Side-chain changes in an antibody against beta-L-arabinobiosidase

A lysine projects from a beta strand of the target, beta-L-arabinobiosidase (HypBA2) of Bifidobacterium longum subsp. longum, offering a positive charge at the end of a long hydrocarbon stem. Around it lie other strands and loops bearing polar, acidic and aromatic side chains.

The target segment has this sequence: TNVDSASKSTTNVAKDADVTGTTYAEKDTNYPAKNAVDGKTVMESFWGTKGSENKTDTLNIKFKDGKQKIDDIRLYFYQSSSSQTISGYAEPANYKLEYQKDDGTWAPIADQVRTPNYAGANYNRIQFTPVETTTIRVTFTPQAGMAVGVKEIEAYNT

The starting antibody Fv is: VH: QVQLVQSGAEVKKPGASVKVSCKAFGYTFTGHWLHWVRQAPGQGLEWVGWINPNSGDTNYAQKFQGRVTMTRDTSISTAYMELSRLRSDDTAVYYCARVRWGYDAFDIWGQGTMVTVSS VL: DIQMTQSPSSVSASVGDRVTIACRASQSISSYLNWYQQRPGKAPQLLIYAASSLQSGVPSRFSGSGSGTDFTLTINSLQPEDFATYYCQQSYYTPWTFGGGTKLEIK

None of these antibodies has been made or assayed, so every structure and every effect on binding is a prediction. Numbering is sequential along each chain. Antibody residues are labelled heavy or light, and all others belong to the target. Each variant is built on the best design so far, the incumbent, and compared with it.

The first variant changes heavy Trp33 to Ala in CDR-H1 and light Ser53 to Arg in CDR-L2, and predicted binding is unchanged. The starting antibody has no reliable placement on the target, and removing a large ring while adding a positive charge does not supply one.

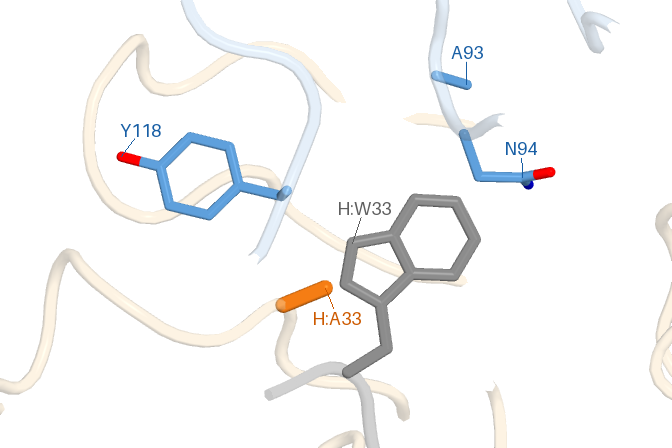
Heavy Trp33 to Ala is shown near target Ala93, Asn94 and Tyr118, with the old side chain gray, the new one orange and target residues blue. Each close-up shows one of several predicted models, with close polar atoms joined by dashes; only those that persist from model to model count as bonds in the text.

Changing heavy Trp33 to Tyr together with heavy Ala105 to Ser, in CDR-H3, leaves predicted binding equally poor. With a smaller aromatic ring and added hydroxyls, the antibody's position remains uncertain.

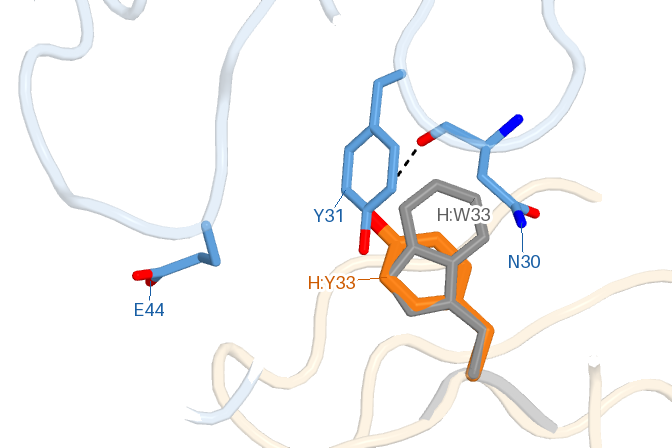
Heavy Trp33 to Tyr appears with target Asn30, Tyr31 and Glu44, the old binder superposed on the new pose.

When heavy Trp33 to Tyr is paired with heavy Val99 to Leu, also in CDR-H3, predicted binding is again unchanged. There are no trustworthy contacts to interpret, and the starting design remains the incumbent.

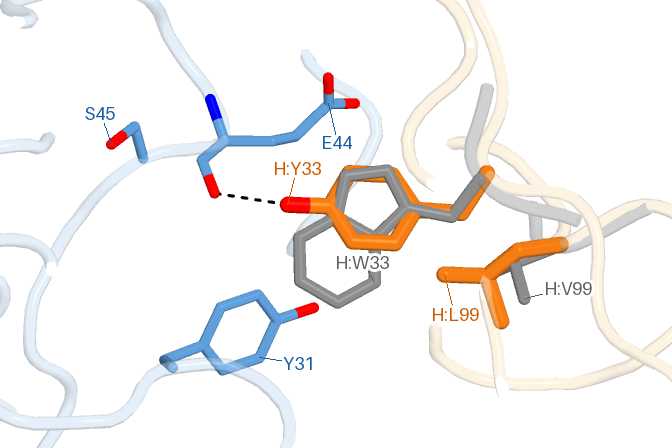
Heavy Trp33 to Tyr and heavy Val99 to Leu appear with target Tyr31, Glu44 and Ser45, the old binder superposed on the new pose.

With heavy Asp57 to Asn in CDR-H2 and light Tyr92 to Trp in CDR-L3, predicted affinity rises sharply. The antibody now has a defined placement, with light Trp92 lying against target Lys96, Glu98 and Thr139, while heavy Asn57 makes no consistent contact. The broad indole plausibly covers these strand side chains better than a phenol, although removing the heavy-chain charge may also matter. Both changes are carried forward.

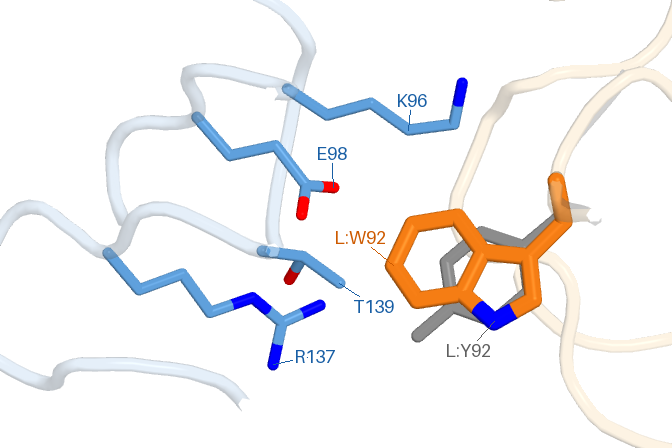
Light Tyr92 to Trp is shown with target Lys96, Glu98, Arg137 and Thr139.

The next variant combines heavy Trp33 to Ala, heavy Asn57 to Asp, light Gln27 to Glu, light Ser53 to Arg and light Thr94 to Tyr, and is predicted to improve binding. In CDR-L3, light Tyr94 rests on target Thr141, where the shorter threonine had no stable partner. Light Arg53 and heavy Asp57 now graze target Ala110 and Gln143, respectively, while light Glu27 in CDR-L1 stays free. Heavy Ala33 gives up most of the tryptophan's packing on target Tyr118. The tyrosine's reach may explain the gain, but its effect is not isolated. This variant becomes the incumbent.

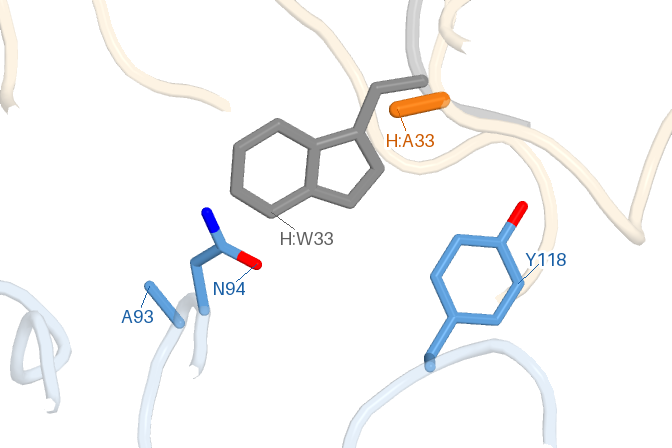
Heavy Trp33 to Ala is shown with target Ala93, Asn94 and Tyr118.

Heavy Gly31 to Ser and heavy Gly102 to Ala together leave predicted binding essentially unchanged. In CDR-H3, the added methyl turns glancing contact with target Gln112 and Arg114 into packing, and elsewhere light Arg53 gains a salt bridge to target Asp111. However, heavy Ser31 lacks the glycine's backbone hydrogen bond to target Asn117, and heavy Asn52 and heavy Asn54 come away from target Tyr118. Gains and losses appear to cancel, and the incumbent stays.

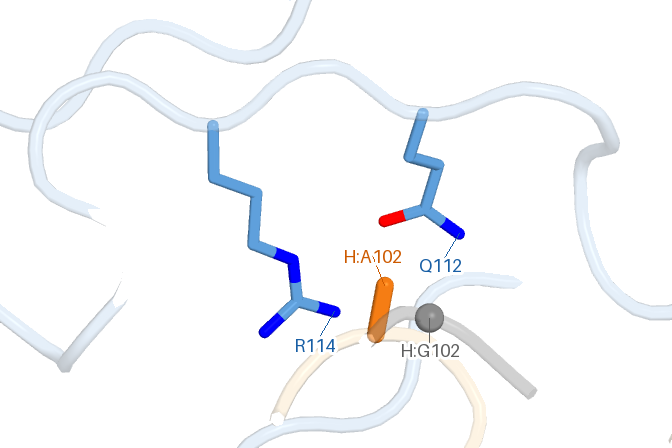
Heavy Gly102 to Ala is shown with target Gln112 and Arg114.

On changing heavy Asn54 to Tyr in CDR-H2, predicted binding is probably reduced. Either side chain lies against target Tyr118, but with tyrosine the antibody shifts position. The ring may be too bulky for the existing arrangement, and it is not kept.

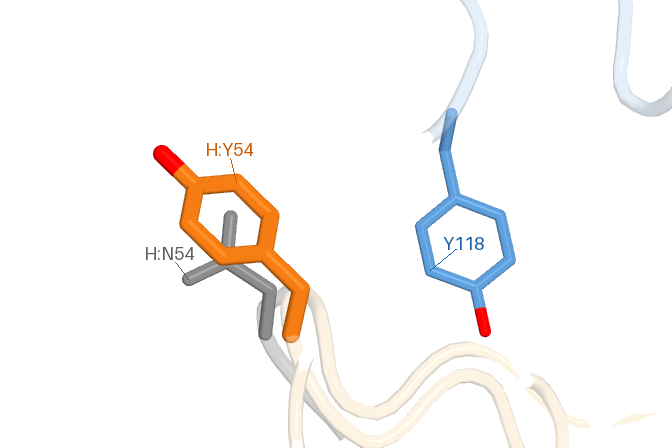
Heavy Asn54 to Tyr is shown beside target Tyr118.

Light Ser28 to Glu in CDR-L1, with light Tyr93 to Thr in CDR-L3, slightly improves predicted binding. Light position 28 has no regular partner before or after. Light Thr93 only brushes target Lys55, whereas the tyrosine lay against both Lys55 and Thr56, but neighbouring light Tyr94 gains a backbone hydrogen bond to that lysine. The smaller side chain may let the loop settle more favourably. Both changes are retained.

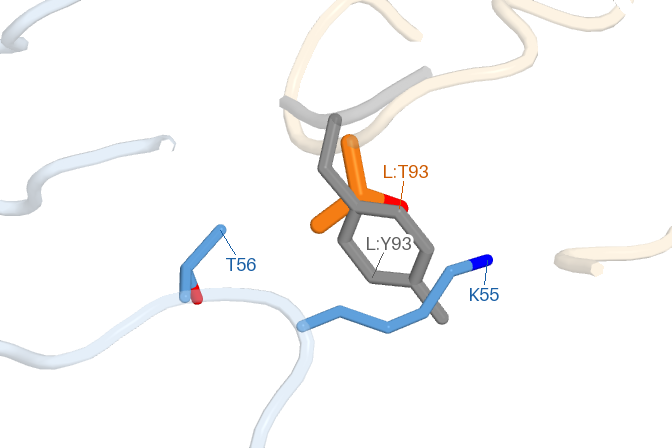
Light Tyr93 to Thr is shown with target Lys55 and Thr56.

With heavy Asn54 to Met, heavy Gly102 to Ser and light Tyr32 to Glu, predicted affinity falls steeply. The antibody can no longer be placed reliably. In the incumbent, light Tyr32 of CDR-L1 covers target Lys96, Glu98 and Pro108, heavy Asn54 meets target Tyr118, and heavy Gly102 skims target Pro108, Gln112 and Arg114. Replacing a ring with a carboxylate near target Glu98 is a plausible cause, though either heavy-chain change could contribute. The variant is discarded.

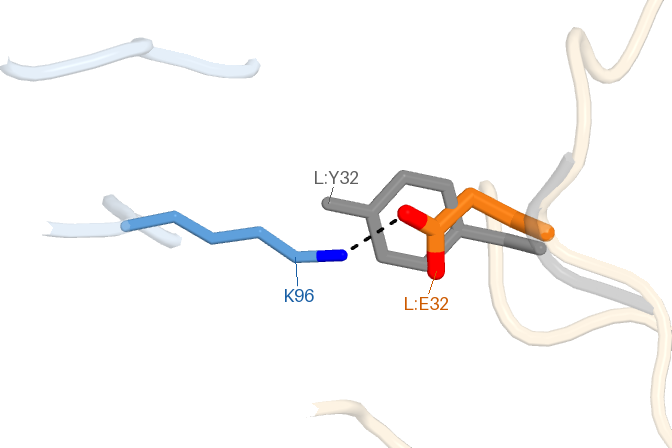
Light Tyr32 to Glu appears with target Lys96, the old binder superposed on the new pose.

Heavy Asp104 to Glu, combined with the reversions light Glu28 to Ser and light Thr93 to Tyr, is predicted to impair binding. Heavy Asp104 in CDR-H3 makes a hydrogen bond to target Asn94 and a salt bridge with target Lys96. Glutamate keeps the charge but neither interaction, suggesting that its extra methylene misplaces the carboxylate. Light Tyr93 regains its packing on target Lys55, while light Tyr94 loses its backbone bond there. The reversions undo a slight gain and may account for part of the decline. The incumbent stands.

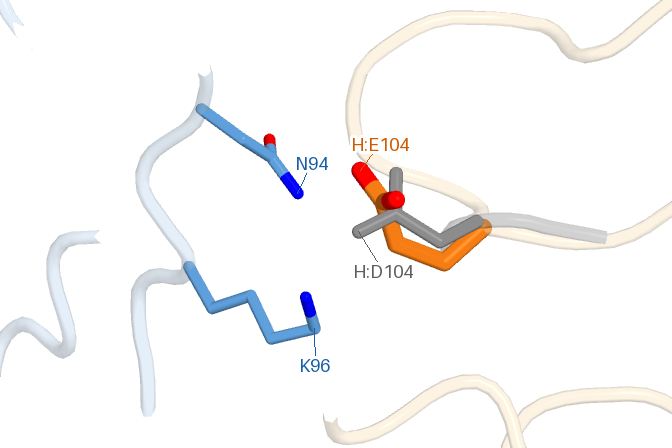
Heavy Asp104 to Glu is shown with target Asn94 and Lys96.

For heavy Phe29 to Tyr, heavy Trp50 to Asn and light Ser91 to Asp, predicted binding is greatly reduced. Light Asp91 in CDR-L3 keeps the backbone hydrogen bond to target Lys96 and adds a salt bridge, while heavy position 29 stays out of contact. Heavy Asn50 in CDR-H2, however, loses the tryptophan's packing on target Ala93. Heavy Trp101 and heavy Tyr103 also lift off target Tyr118 and Pro108, respectively, and heavy Asp57 approaches the like charge of target Glu91. Lost aromatic packing and repulsion may outweigh the new ion pair, and none of the changes is kept.

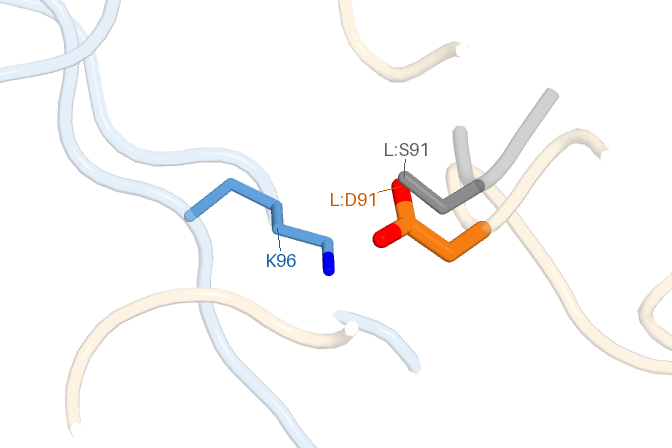
Light Ser91 to Asp is shown beside target Lys96.

For heavy Asp57 to Asn, heavy Arg100 to Tyr and light Trp96 to Tyr, predicted binding is improved. Heavy Asn57 packs against target Gln143 and hydrogen-bonds to it, where aspartate scarcely reached. Light Tyr96 in CDR-L3 newly grazes target Asn94 and Lys96, while heavy position 100 in CDR-H3 has no lasting contact either way. Hydrogen bonds involving backbone form between heavy Tyr103 and target Ile109 and between light Trp92 and target Lys96, although heavy His32 and heavy Asp104 lose their bonds to target Tyr118 and Asn94. A neutral amide may suit the neighbourhood of target Glu91, but an earlier improvement included the opposite change, so credit remains with the group. All are carried forward.

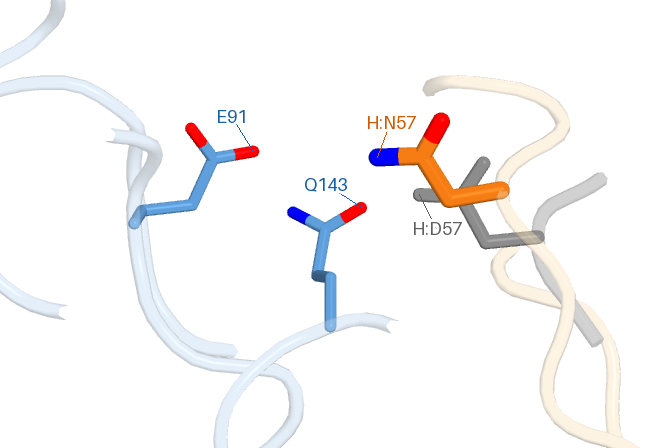
Heavy Asp57 to Asn is shown with target Glu91 and Gln143.

Heavy Asn52 to Tyr in CDR-H2, with light Glu28 to Ser, lowers predicted affinity. The new ring still meets target Tyr118, but heavy Asn54 loses its packing there and heavy Asn57 loses its hold on target Gln143. The tyrosine seems to displace its own loop neighbours, though the light-chain change may contribute without touching the target. Neither is retained.

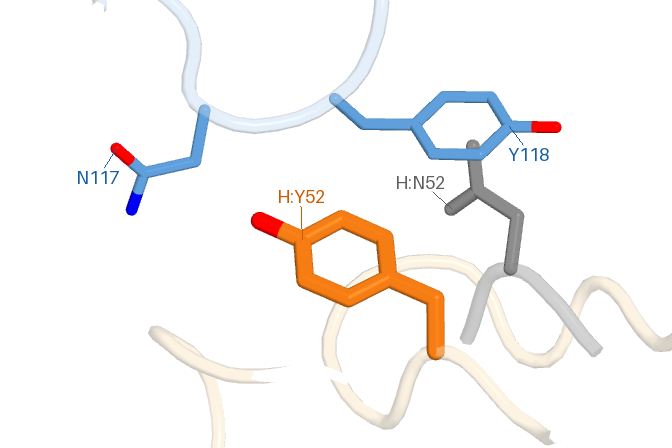
Heavy Asn52 to Tyr is shown with target Asn117 and Tyr118.

After the single change heavy Ala33 to Phe, predicted binding is about the same. Heavy Phe33 gains packing and a backbone hydrogen bond with target Tyr118, where the alanine had no persistent contact. In exchange, heavy Asn54, heavy Asn57 and light Arg53 lose their packing on target Tyr118, Gln143 and Ala110, respectively. Contact appears merely to be redistributed, and the alanine stays.

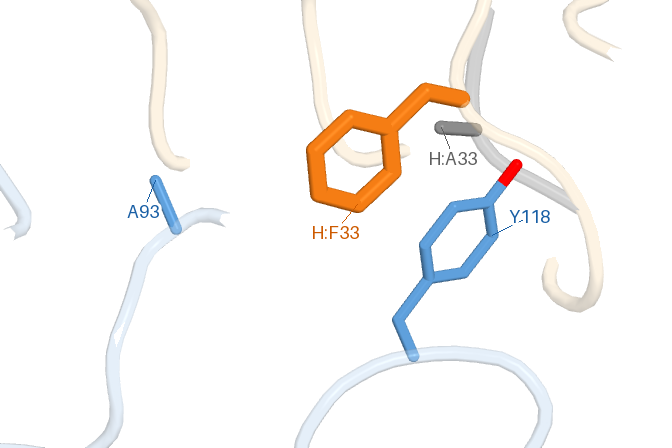
Heavy Ala33 to Phe is shown with target Ala93 and Tyr118.

The best design overall is therefore the variant that introduces heavy Tyr100 and light Tyr96. It also differs from the start by heavy Ala33 and Asn57 and by light Glu27, Glu28, Arg53, Trp92, Thr93 and Tyr94. Its interface is modelled with confidence, and its predicted binding is greatly improved over the start.

Its sequence is: VH: QVQLVQSGAEVKKPGASVKVSCKAFGYTFTGHALHWVRQAPGQGLEWVGWINPNSGNTNYAQKFQGRVTMTRDTSISTAYMELSRLRSDDTAVYYCARVYWGYDAFDIWGQGTMVTVSS VL: DIQMTQSPSSVSASVGDRVTIACRASEEISSYLNWYQQRPGKAPQLLIYAASRLQSGVPSRFSGSGSGTDFTLTINSLQPEDFATYYCQQSWTYPYTFGGGTKLEIK

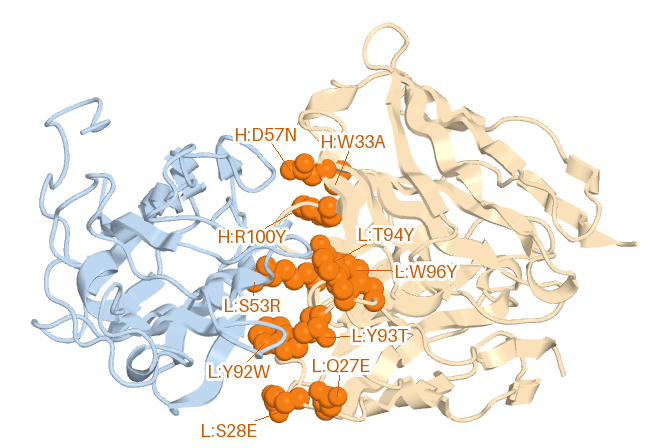
The whole final complex is shown with the target pale blue, the binder pale orange and the side chains that differ from the start as orange spheres.

The predictions favor a binder that covers the strand surface around target Lys96 and Glu98 with aromatic side chains. Light Tyr32 and light Trp92 do this, light Tyr94 extends the cover to target Thr141, and light Ser91 and light Trp92 make backbone hydrogen bonds to the lysine. Heavy Trp50, Trp101 and Tyr103 add rings against target Ala93, Asn117 and Pro108, respectively. Toward target Tyr118 and Gln143, the preference appears to be for compact amides at heavy positions 52, 54 and, less certainly, 57, while heavy position 104 seems better as aspartate than as glutamate. Heavy position 33 accepts either alanine or phenylalanine.

Although most of the evidence comes from combined changes, the predictions argue against placing tyrosine at heavy position 52 or 54, replacing light Tyr32 or heavy Trp50 with a smaller polar residue, or accepting a new salt bridge at the cost of established aromatic packing.